Minibinder substitutions against a Lactobacillales acetyltransferase

A tryptophan, its broad indole ring projecting from a strand, was the most distinctive residue of the site examined on this Lactobacillales acetyltransferase. The binder was a 63-residue miniprotein built around two helices. All structures and outcomes here were computed by a model, and none was tested experimentally.

Target sequence: MSNYKNRQLLNEINSSNIEQSEKNQKIKELLNVNENLYVTIESPFYFDCGTNIHFSGFFHANMNCTFLDYGDIFFGKNVILGPGVSIYTVNHSLEPAKRFSLEAGTVTIGDNVWIGGSSVINPGITVGNNSVIASGSVVTKSVPENVLVGGNPAKIIKIL

Starting binder sequence: GDDDDDEEDLELELEIKEEMQEMLESFQKELKVMKKNGESPEAIEDMKEMLEVMEKELEALPN

Each trial made one or more substitutions in the parent, the best binder up to that point, and was compared with it. The first parent was the starting binder, which the model could not place reliably on the target.

Trial 1 made M50Y in the binder's second helix, where the methionine had no dependable contacts. In silico, the substitution lowered affinity for the target. The variant also lacked a reliable placement, so any trouble with the bulky ring could only be guessed at.

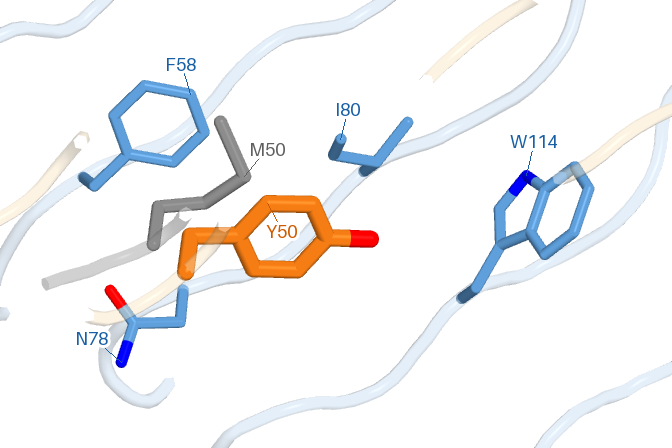
M50Y near target F58, N78, I80 and W114, with the old side chain gray, the new one orange and target residues blue, as in all the close-ups. Only one of the repeated predictions is pictured each time, with dashes for its possible hydrogen bonds; some don't hold up in repeat predictions, and the text doesn't count them.

Trial 2 put a positive charge into the same helix with M47R, at another methionine without assignable partners. Predicted binding to the target after M47R was reduced. The complex remained uncertain and offered no explanation.

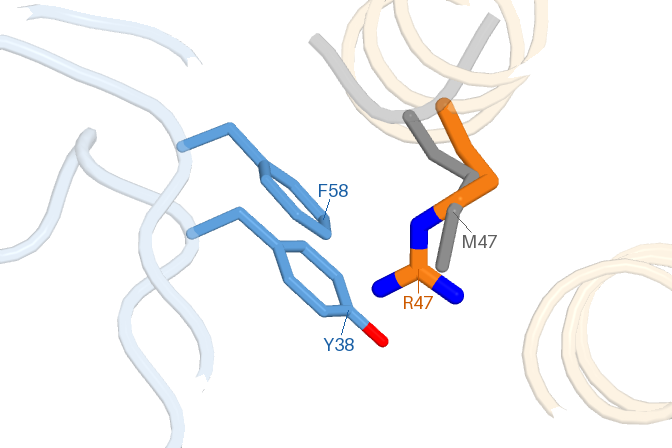
M47R with target Y38 and F58.

Trial 3 made D9S in the first helix, replacing an aspartate whose contacts were likewise unknown. For the binder carrying D9S, modelled association was on par with the parent. Removing this charge did not settle the binder onto the target.

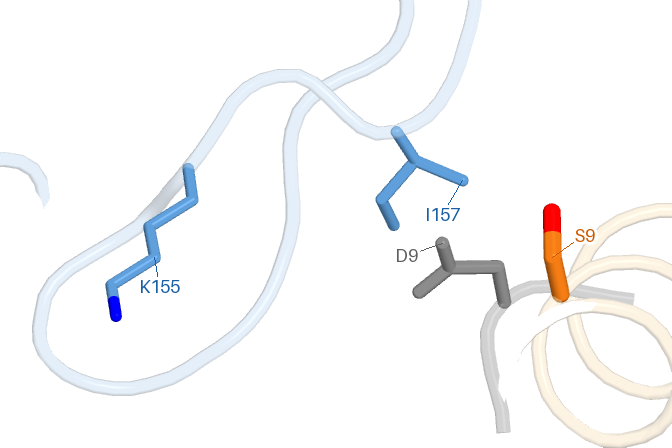
D9S with target K155 and I157.

Trial 4 combined M23A+M34L in the first helix with D46L in the second, none of the old residues having established contacts. This variant was expected to bind the target worse. Its placement stayed unclear, and no single substitution could be blamed.

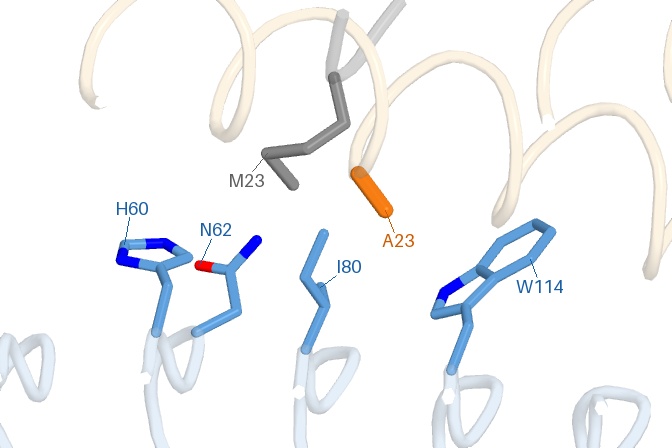
M23A with target H60, N62, I80 and W114.

Trial 5 changed one of those methionines alone, with M34E, in the same unplaced parent. The computed binding verdict was a worsening. Charge may suit this position less than a nonpolar chain does, but there were no trustworthy contacts to show it.

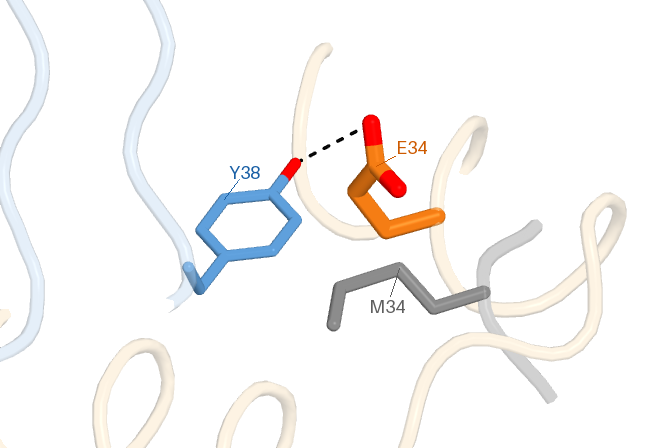
M34E with target Y38.

Trial 6 made M50V, shortening the methionine of trial 1, still without known partners. In silico, affinity rose greatly, and the variant became the parent. The binder now had a defined position, with its V50 resting against target F58 and N78. A compact hydrophobic side chain probably let the helix sit close where methionine and tyrosine needed more room.

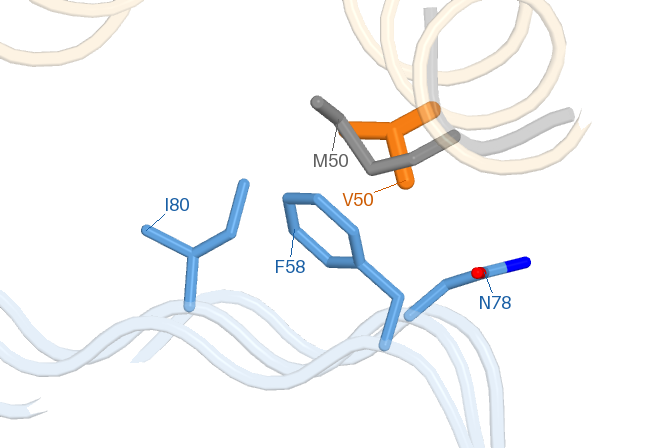
M50V with target F58, N78 and I80.

Trial 7 made M20I+E45D+M54L. Binder M20 had lain against target W114 and binder M54 against target I80 and W114, while binder E45 had no lasting contact. Predicted binding after these substitutions was sharply reduced. The defined position was lost. Branched side chains may have fitted around the indole less well than flexible methionines, though the trial could not separate the changes.

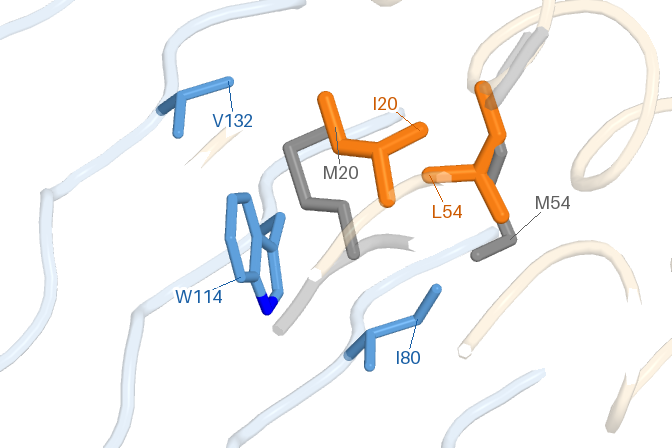
M54L and M20I with target I80, W114 and V132.

Trial 8 made I16V, trimming a first-helix isoleucine that touched target W114, V132 and A134. For this binder, modelled association was level with the parent, which was retained. The valine reached only A134. Binder E19 also lost its contacts with target G116 and G117, and binder M23 its contact with target H60. Why these losses cost so little was unclear.

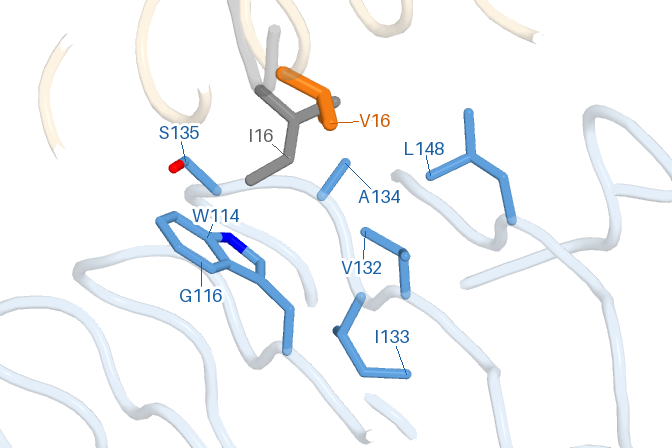
I16V with target W114, V132, A134 and their neighbours.

Trial 9 made E19T. This first-helix glutamate had lain against target G116 and hydrogen-bonded to the G117 backbone and to S135. The variant was expected to bind far worse. The model could no longer place it with confidence. Threonine is short and uncharged, and probably could not reach the loop donors that the carboxylate had used.

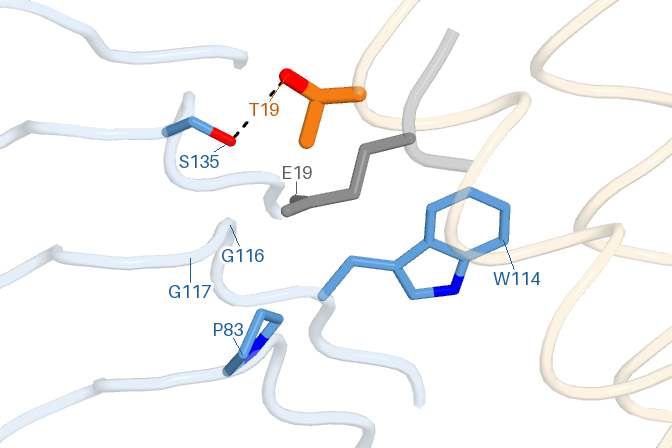
E19T with target W114, G116, G117 and S135.

Trial 10 made D9N+M20F+V50D. Binder D9 had formed a salt bridge with target K155 and touched I157, binder M20 had met target W114, and binder V50 had met target F58 and N78. The computed verdict was much weaker binding. No reliable arrangement survived. Burying an aspartate beside a phenylalanine was a plausible cause, but so were the lost salt bridge and the larger ring at position 20.

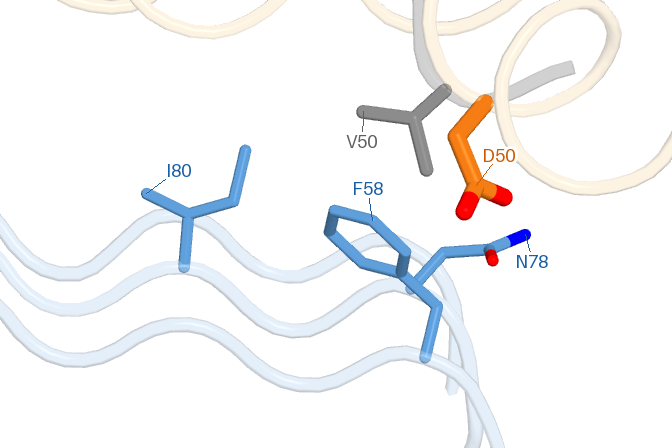
V50D laid onto the parent's pose, with target F58, N78 and I80.

Trial 11 made E19F+E30V+V50T. Binder E19 had held the target's G116, G117 and S135, binder E30 had hydrogen-bonded to target Y38, and binder V50 had touched target F58 and N78. In silico, affinity fell steeply. The placement became uncertain again. Phenylalanine and valine could not replace the glutamates' hydrogen bonds, and threonine brought a hydroxyl to a largely nonpolar spot. Losing E19 might have sufficed, given trial 9, but nothing here was isolated.

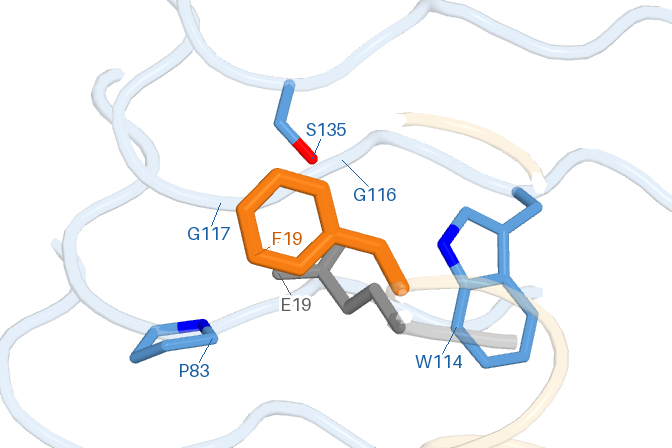
E19F laid onto the parent's pose, with target W114, G116, G117 and S135.

Trial 12 made S26R, at a first-helix serine with no persistent target contact. Predicted binding after S26R was improved, and the variant became the parent. The arginine formed a salt bridge with target E42 and a hydrogen bond with target N62, while binder E19 gained a hydrogen bond to target W114. The long cationic side chain apparently reached polar partners beyond the range of serine.

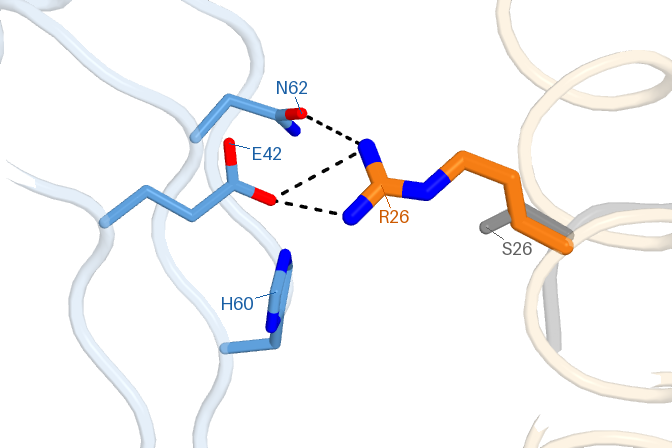
S26R with target E42, H60 and N62.

Trial 13 made D46Q in the second helix, where the aspartate had touched target F58. For the binder carrying D46Q, modelled association was favored over the parent, which it replaced. The glutamine hydrogen-bonded to the backbone of target N36 and Y38 and lay against L37, Y38 and F58. Binder M47, E49 and V50 gained contacts with target Y38, N78 and I80, respectively, although binder E19 let go of target W114 and G116. A longer, neutral amide, able both to donate and to accept hydrogen bonds, probably suited this loop better than a carboxylate.

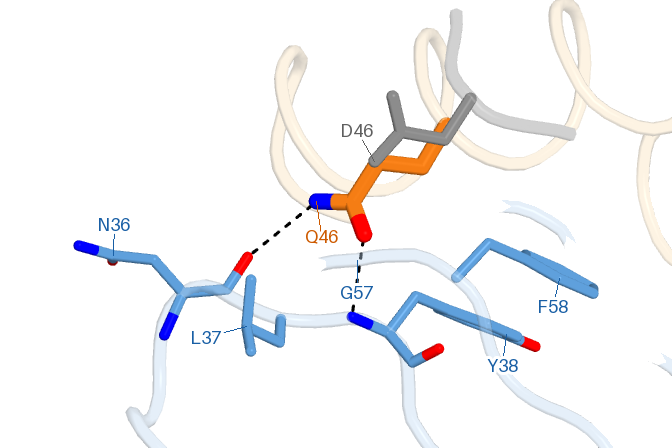
D46Q with target N36, L37, Y38 and F58.

Trial 14 made K35E, reversing the charge of a first-helix lysine that had no regular partner on the target. The variant was expected to bind about the same and was not kept. The glutamate found no partner either, consistent with a position outside the interface.

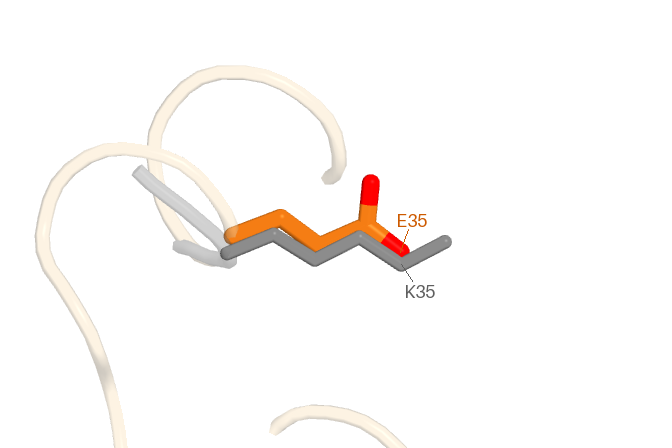
K35E, with no target residue close enough to be drawn.

Trial 15 made L12M, at a first-helix leucine lying against target G150 and I157. The computed binding verdict was steady, and the parent stayed. Methionine kept those contacts and added target A134, so reaching that alanine seemed to be worth little by itself.

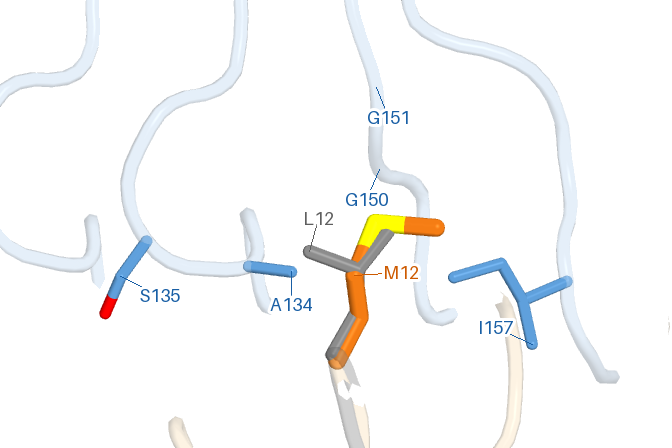
L12M with target A134, G150 and I157.

Trial 16 made M23G, removing a side chain that had touched target H60 and W114. In silico, affinity was essentially unaltered, and the substitution was not kept. Glycine only grazed W114. Binder R26 lost its hydrogen bond to target N62 and binder F27 its contact with target F58, while binder E19 regained target G116. The contacts did not explain this tolerance, which was surprising since glycine also tends to destabilize helices.

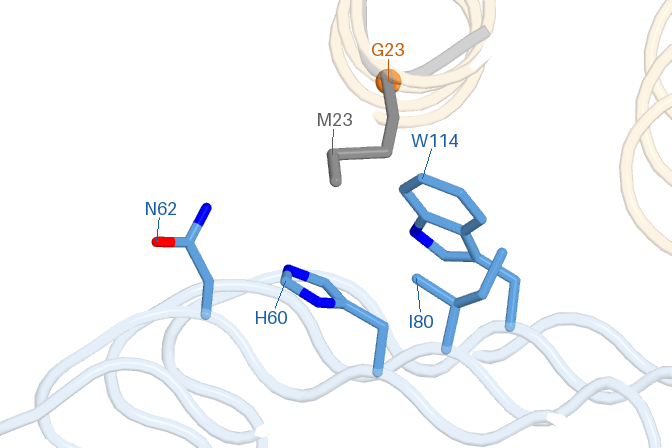
M23G with target H60, N62, I80 and W114.

Trial 17 made L12K+A43L+E57M. Binder L12 had touched target G150 and I157, binder A43 had touched target Y38, and binder E57 had only brushed target N112, W114, N130 and V132. Predicted binding after these substitutions was improved, and all three were carried forward. The lysine added target A134, as methionine had, the leucine added target L37, and the new methionine settled against target N112, V113 and V132. Binder M20 gained target V132, while binder I16 lost target A134 and binder R26 lost target N62. Added nonpolar surface at both ends of the second helix may have helped, though no substitution could be credited alone.

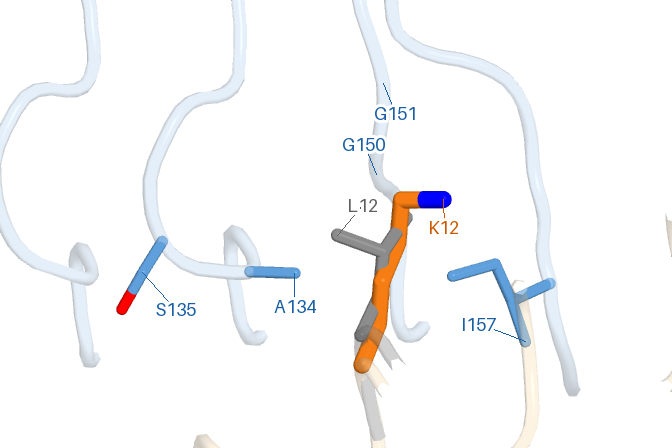
L12K with target A134, G150 and I157.

Trial 18 made G1S+D5L+M20I. Binder G1 had no stable contact, binder D5 had skimmed target K155, and binder M20 had lain against target W114 and V132. For this binder, modelled association was on par with the parent, which was retained. Neither the serine nor the leucine engaged the target. The isoleucine kept W114 but not V132, and binder M57 lost target N112. This tolerance of M20I cast suspicion on M54L in trial 7, although the parents differed and E45D was never tested alone.

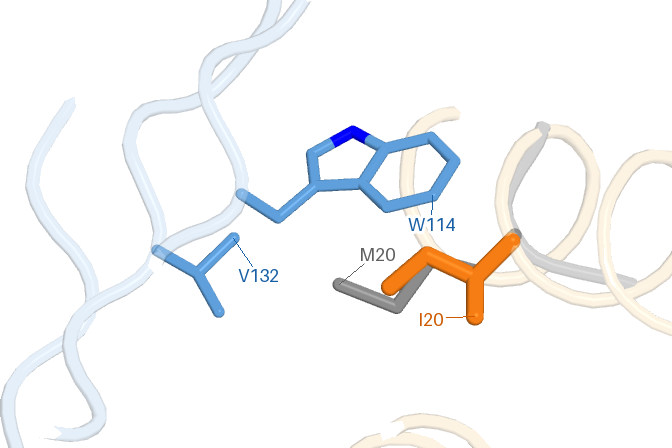
M20I with target W114 and V132.

The best design overall came from trial 17 and carried L12K+S26R+A43L+D46Q+M50V+E57M. It was predicted to bind far better than the starting binder, with a confidently modelled interface.

Final binder sequence: GDDDDDEEDLEKELEIKEEMQEMLERFQKELKVMKKNGESPELIEQMKEVLEVMEKMLEALPN

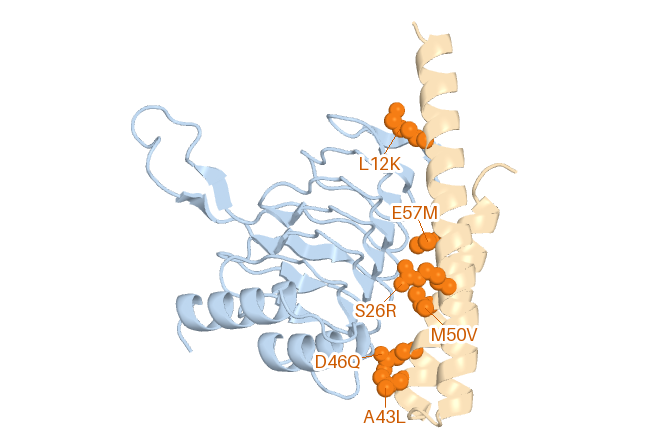
The whole final complex, with the target pale blue, the binder pale orange and side chains that differ from the start as orange spheres.

The predictions favored a binder that covered the target's aromatic and aliphatic side chains with well-sized nonpolar ones. Binder I16, M20, M23 and M54 surrounded target W114, binder F27 met target F58, H60 and I80, and binder M34, L43 and M47 gathered around target Y38. Binder M57 lay over target V113 and V132, and binder D9, K12 and E13 covered target I157. The clearest preference was for a small hydrophobic residue, valine, at binder position 50, facing target F58, N78 and I80.

Among polar residues, the predictions favored glutamate at binder position 19 for target S135, arginine at 26 for target E42, and glutamine at 46 for the backbone of target N36 and Y38. Binder E13 and E49 also formed salt bridges with target K158 and K77, though these were never tested. The predictions argued against replacing binder E19, and against tyrosine at 50, arginine at 47 and glutamate at 34. Polar residues at 50 and leucine at 54 were suspect only from combined trials, while the changes tried at binder positions 1, 5, 16 and 35 offered no predicted gain.